Student: The target is a bacterial DUF7336 domain-containing protein.

Target sequence: MTRVFLLEHLHLLGEDEEDVKALGIYSTREAAVAAVERFRKLPGFRDTPQMANHSKPGPAEGFNIDEYELDQDNWSEGYETQWM

Starting minibinder: NPLDRFRVTVEIFEREPSALLLERLGAIAARAIRRMPESRRGLSIIVRDYRGRVVARIRIERL

Structure prediction before any mutation:
């Protein structure tokens, strides 16, 4: 199963503003995690070094790793339409 | 609140946005909705690529 990992950083600019940066795409989760450690040392990122919490409660800003599955069919069962 | 409704507005500043950008926008919006406090009515998100350029803006409004 082939997956890629997108590393992002979320930064809160104020009450109702976020800034989301794409940082890199990695072939393994371990590579993305290693990249987080490198970014944690850089200006800006070192001020918000945590992993972003996507569930409440918790920190809203920080690093995020999204996983994307490659070469995988979706809708493996097909579909049926419910006509209303 | 499971009965909440949200309006998601996306402005894309790329002439030919990639499928990956579009997937990013969906994931960003979904993540923001999951974390939005019940008291918050709106949120604006600047989306940047790996070069730091603004490639999209997402606005989320609780209806």
């Amino acid at each position: 199963m082939t997956r890629v990992f997108l590393l992002e950083h979320l930064h809160l600019l104020g009450e109702d503003e976020e800034d989301v940066k794409a940082l890199g795409i990695y072939s393994t989760r371990e590579a993305a995690v290693a990249a987080v450690e490198r970014f944690r040392k850089l200006p800006g990122f070192r001020d918000t070094p945590q992993m972003a919490n996507h569930s409440k409660p918790g920190p809203a800003e920080g690093f995020n790793i999204d996983e994307y599955e490659l070469d995988q069919d979706n809708w493996s069962e097909g579909y049926e339409t419910q006509w209303m | 609140n499971p009965l909440d409704r949200f309006r998601v507005t996306v402005e894309i500043f790329e002439r030919e946005p990639s499928a990956l950008l579009l997937e990013r926008l969906g994931a960003i919006a979904a993540r923001a909705i999951r974390r939005m406090p019940e008291s918050r009515r709106g949120l604006s998100i600047i989306v940047r690529d790996y070069r730091g350029r603004v490639v999209a803006r997402i606005r989320i409004e609780r209806l």

All structures and binding outcomes here are computed predictions, not laboratory measurements.

The first candidate is E23M, in the binder's helix, where E23 rests against target Y68. What happens?

Tutor: Predicted affinity is about the same, so the starting design remains the template, the best design so far. Methionine also lies against Y68, suggesting that this contact needs no negative charge.

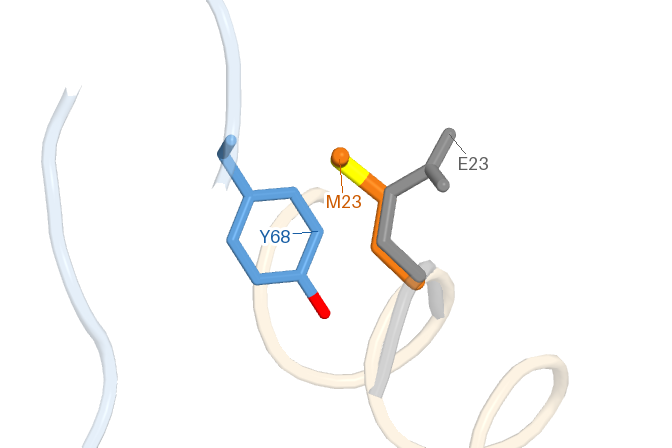
E23M beside target Y68, with the old side chain gray, the new one orange and target residues blue. In every panel, a dashed line is a polar contact in that particular model; some don't hold up in repeat predictions, and the text doesn't count them.

Student: What about E23Q/I28Y/R31E? Binder E23 touches target Y68, I28 meets target V20, and R31 touches target H54 and forms salt bridges with E8 and D66.

Tutor: Predicted affinity decreases, and the binder cannot be placed reliably. Reversing a charge beside two target acids is a plausible cause, though no mutation is isolated.

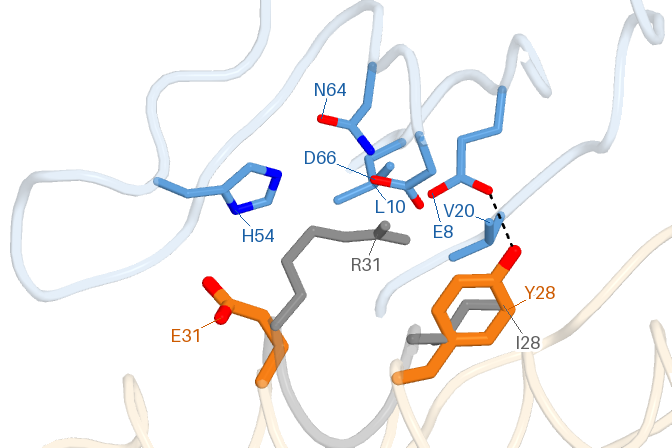
R31E and I28Y with target E8, V20, H54 and D66.

Student: P37Y/R40Y changes a binder loop. P37 has no consistent partner, while R40 contacts target E15 and pairs with D16.

Tutor: Predicted affinity holds about level, so the template stays. Y37 reaches target P57 and G58, while Y40 keeps a hydrogen bond to target E15's backbone but loses the salt bridge. Gain and loss may cancel.

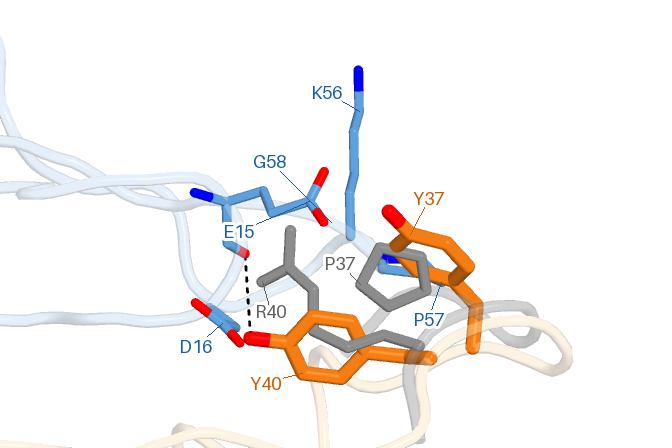
R40Y and P37Y with target E15, D16, P57 and G58.

Student: And A27R/R40Q? Helix residue A27 only grazes target D66 and Y68, and R40 engages target E15 and D16.

Tutor: Predicted affinity increases, and this becomes the template. R27 hydrogen-bonds to target E67's backbone and lies against Y68, while Q40 hydrogen-bonds to target D16. Arginine's reach at 27 may help, but either mutation could contribute.

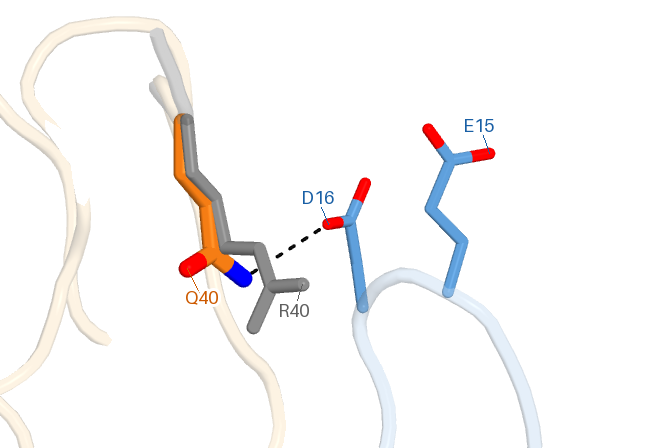
R40Q with target E15 and D16.

Student: L43Y/I45N alters the binder's second strand, where L43 touches target D16 and E18, and I45 touches target E18 and V20.

Tutor: Predicted affinity decreases. Both new residues hydrogen-bond to target E18, and Y43 also reaches target E17 and P59. However, N45 loses target V20, and binder Q40 loses its hydrogen bond. The added polar contacts may not repay the lost hydrophobic packing.

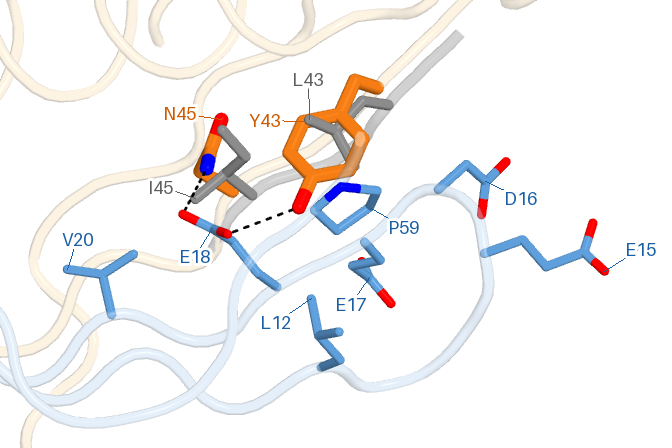
L43Y and I45N with target D16, E18, V20 and P59.

Student: How does E23Y/S44Q/R48P fare? Binder E23 touches target Y68. S44 pairs backbones with target D16 and E18, and R48 with target V20 and A22, besides forming a salt bridge with D19.

Tutor: Predicted affinity decreases sharply, with no dependable binding arrangement. Proline lacks a backbone NH and probably disrupts the strand pairing, although the other mutations may share responsibility.

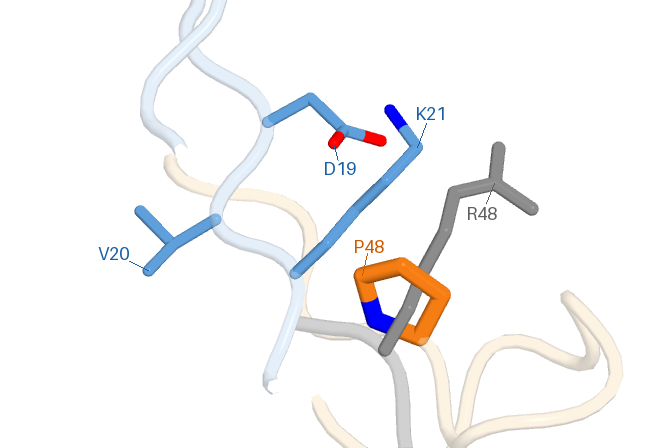
R48P with target D19, V20 and K21.

Student: In E23R/A32R, E23 starts against target Y68, and A32, also in the helix, has no lasting contact.

Tutor: Predicted affinity increases, giving a new template. R23 keeps target Y68, while R32 forms a salt bridge with target E18 and touches P59. Extra positive charge likely suits this acidic surface.

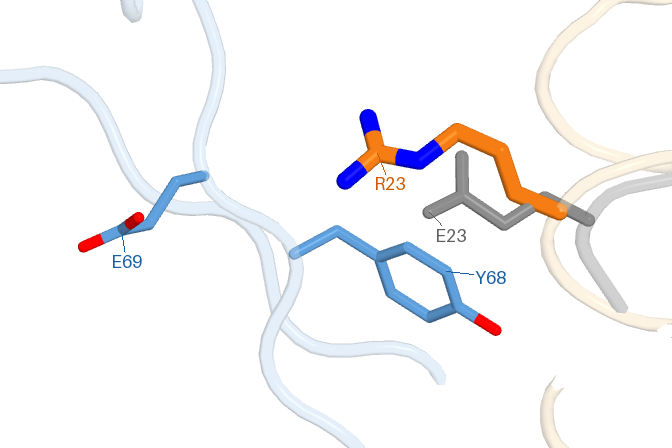
E23R with target Y68 and E69.

Student: What of R27M/L43V? Binder R27 holds target E67's backbone and Y68, and L43 now touches just target D16.

Tutor: This pair decreases predicted affinity. V43 adds target E18 and binder R35 reaches target P57, but M27 merely brushes target D66 and Y68. Losing arginine's hydrogen bond may be the cost.

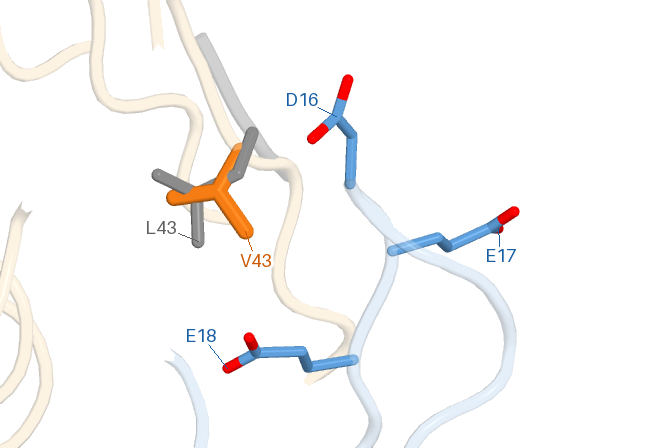
L43V with target D16, E17 and E18.

Student: And R27W alone, replacing that same partner of target E67 and Y68?

Tutor: The decrease in predicted affinity is large. Tryptophan loses both contacts and only skims target D66. Its rigid ring apparently cannot substitute for a long, flexible, positive side chain.

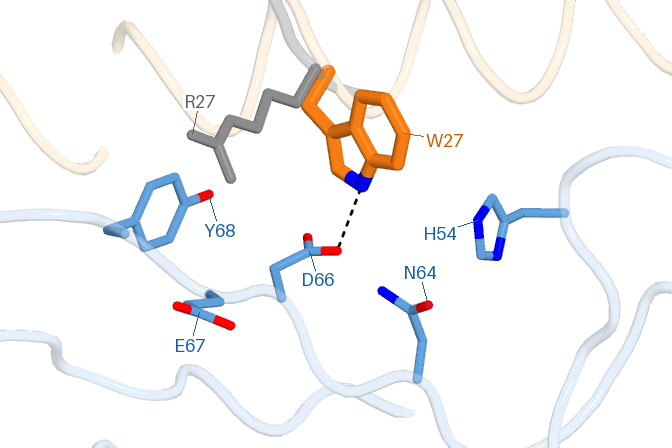
R27W with target D66, E67 and Y68.

Student: R32K/I45E changes R32, which meets target E18 and P59, and I45, which sits against target E18 and V20.

Tutor: Predicted affinity decreases steeply, and the binder's placement becomes uncertain. Glutamate probably fits poorly beside an acid and a valine, though lysine's effect cannot be separated.

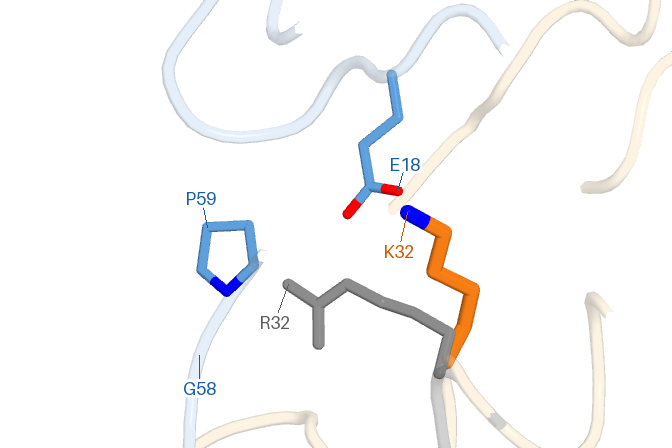
R32K laid onto the template's pose, with target E18, G58 and P59.

Student: What about L43E/I46R? Binder L43 touches target D16, while I46 touches target D19 and pairs backbones with E18 and V20.

Tutor: Predicted affinity decreases. R46 keeps the pairing and forms a salt bridge with target E17, but E43 sits near target E18, where repulsion may outweigh that gain.

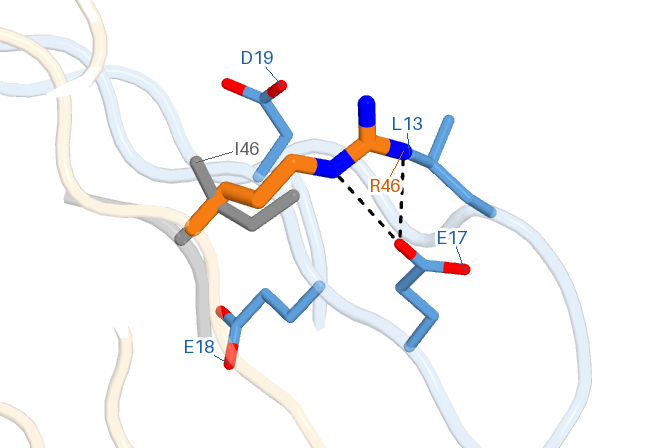
I46R with target E17, E18 and D19.

Student: Then R27K/L43F/D49K? Binder R27 engages target E67 and Y68, L43 meets target D16, and loop residue D49 hardly reaches target A22.

Tutor: Predicted affinity is essentially unchanged, and the template stays. K27 preserves both contacts, suggesting that lysine can serve here. F43 adds target E17 and E18 without evident benefit, and K49 remains peripheral.

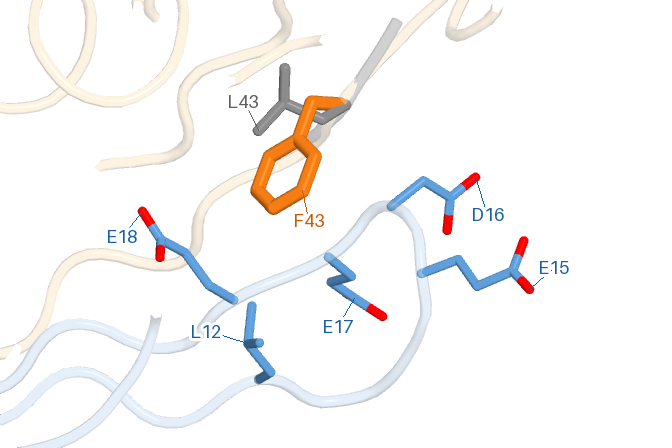
L43F with target D16, E17 and E18.

Student: Consider L20I/R32M/R48W. Helix residue L20 leans on target Y68, while R32 and R48 form salt bridges with target E18 and D19 respectively.

Tutor: Predicted affinity decreases greatly. I20 leaves target Y68, both salt bridges vanish, and binder I45 loses target E18. W48 retains the backbone pairing, so pairing alone seems insufficient.

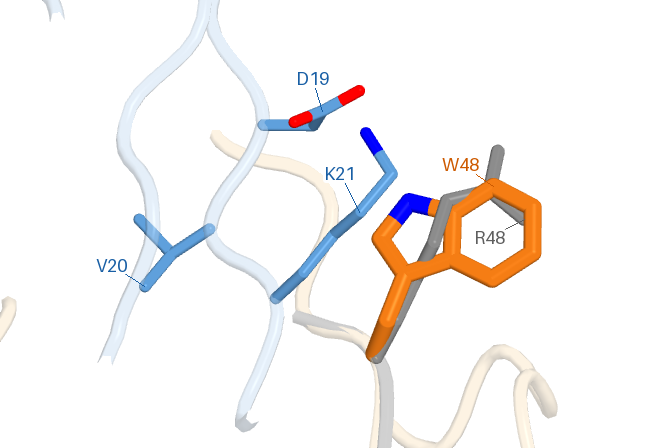
R48W with target D19, V20 and K21.

Student: And F13Y/R23L/R27K? Loop residue F13 has no regular partner, R23 and R27 touch target Y68, and R27 also bonds to target E67.

Tutor: Here predicted affinity decreases. Those contacts survive, K27 also meets target D66, and Y13 stays unengaged, so the contacts don't explain it. Losing positive charge at 23 might matter.

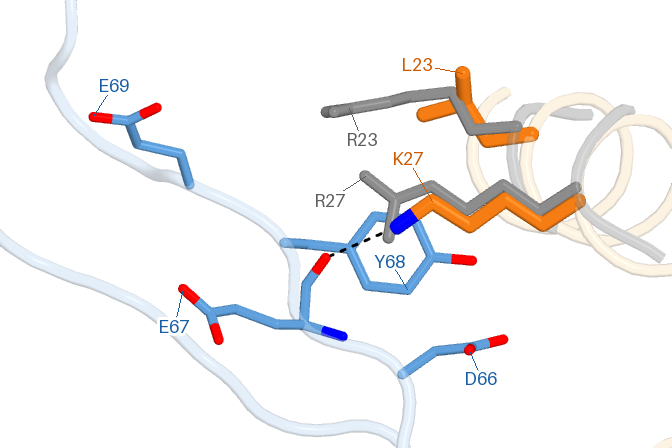
R27K and R23L with target D66, E67, Y68 and E69.

Student: What does R48K do? Binder R48 pairs backbones with target V20 and A22, bridges to D19, and lies near the target's positive K21.

Tutor: It increases predicted affinity and joins the template. Lysine makes the same contacts, leaving the reason unclear.

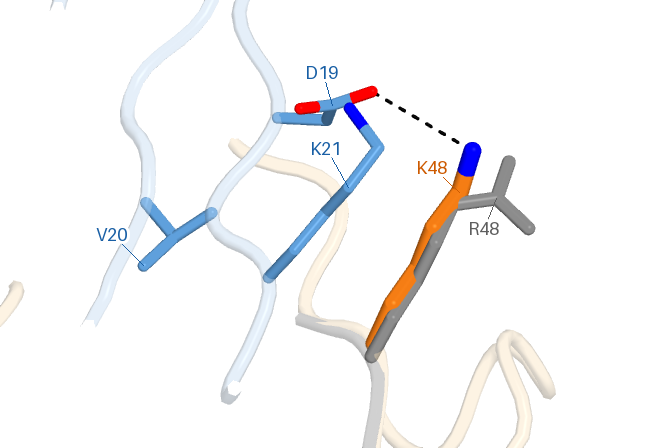
R48K with target D19, V20 and K21.

Student: How about L43H/I46R? Binder L43 touches target D16, and I46 touches target D19 while pairing with E18 and V20.

Tutor: Predicted affinity barely moves, so neither is kept. H43 hydrogen-bonds to target E18, R46 forms a salt bridge with target D19, and several helix contacts rearrange. This hints that glutamate was the liability in L43E/I46R, although the templates differ.

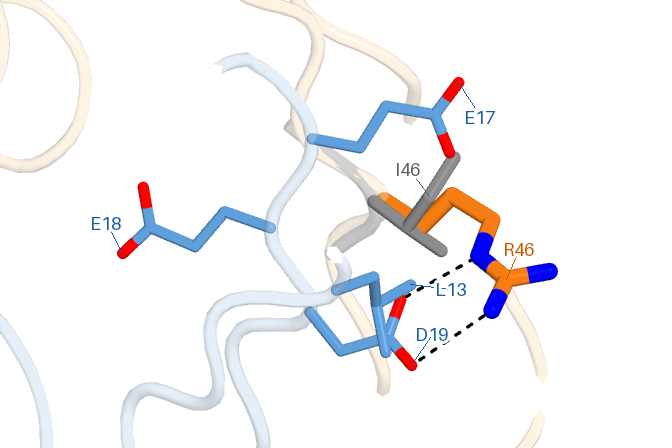
I46R with target L13, E17, E18 and D19.

Student: And E11T/P17V/K48R? Binder E11, in the first strand, and P17, in a loop, lack stable target contacts. K48 lies along target D19 to A22.

Tutor: Predicted affinity increases, making this the template. T11 and V17 remain unengaged, and R48 matches lysine's contacts. Binder R23 and Q40 gain hydrogen bonds to the backbones of target E69 and E15, binder R31 replaces R27 in a salt bridge with target D66, and I46 stops packing against target D19. Since lysine did better at 48 in isolation, the other two mutations may help indirectly.

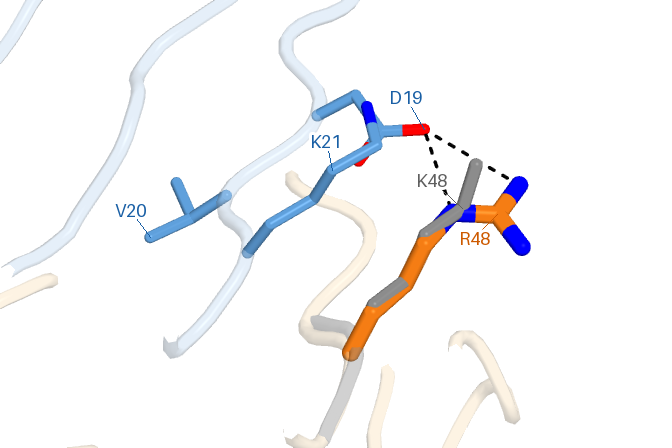
K48R with target D19, V20 and K21.

Student: Which design is best overall?

Tutor: This last one, carrying E11T/P17V/E23R/A27R/A32R/R40Q. Its predicted affinity is far above the start's, and its interface is modelled with confidence.

Final sequence: NPLDRFRVTVTIFEREVSALLLRRLGRIAARRIRRMPESQRGLSIIVRDYRGRVVARIRIERL

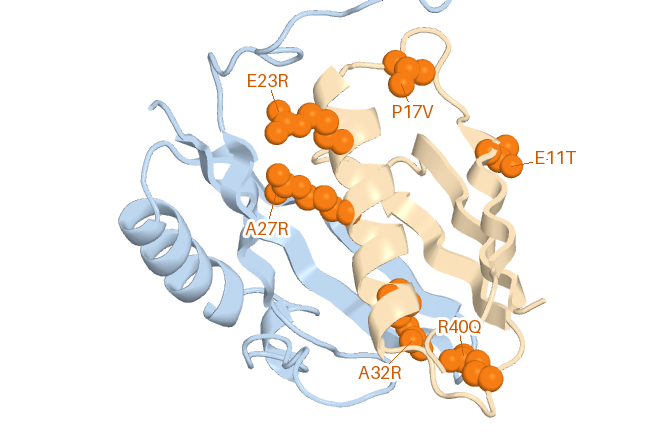
The final complex, with the target pale blue, the binder pale orange and side chains that differ from the start as orange spheres.

Student: So what does this target want from a binder?

Tutor: The predictions favor a paired strand beside a positively charged helix. Binder positions 44, 46 and 48 make backbone hydrogen bonds along target D16 to A22. Hydrophobic I28 and I45 cover target V20, and lysine or arginine at 48 meets target D19.

On the helix, the favored design sets L20 and R23 against target Y68, with a long, positive hydrogen-bond donor at 27 reaching target E67's backbone. Binder R24, R31 and R32 engage the target acids E8, D66 and E18, while R35 bonds to the target loop from N53 to G58. R24 and R35 are never varied, so their importance is inferred from contacts alone.

The predictions most clearly disfavor tryptophan at 27. Combined mutations also argue against proline in the paired strand, acids at 31 or 43, polar or acidic residues at 45, and giving up the salt bridges at 32 and 48.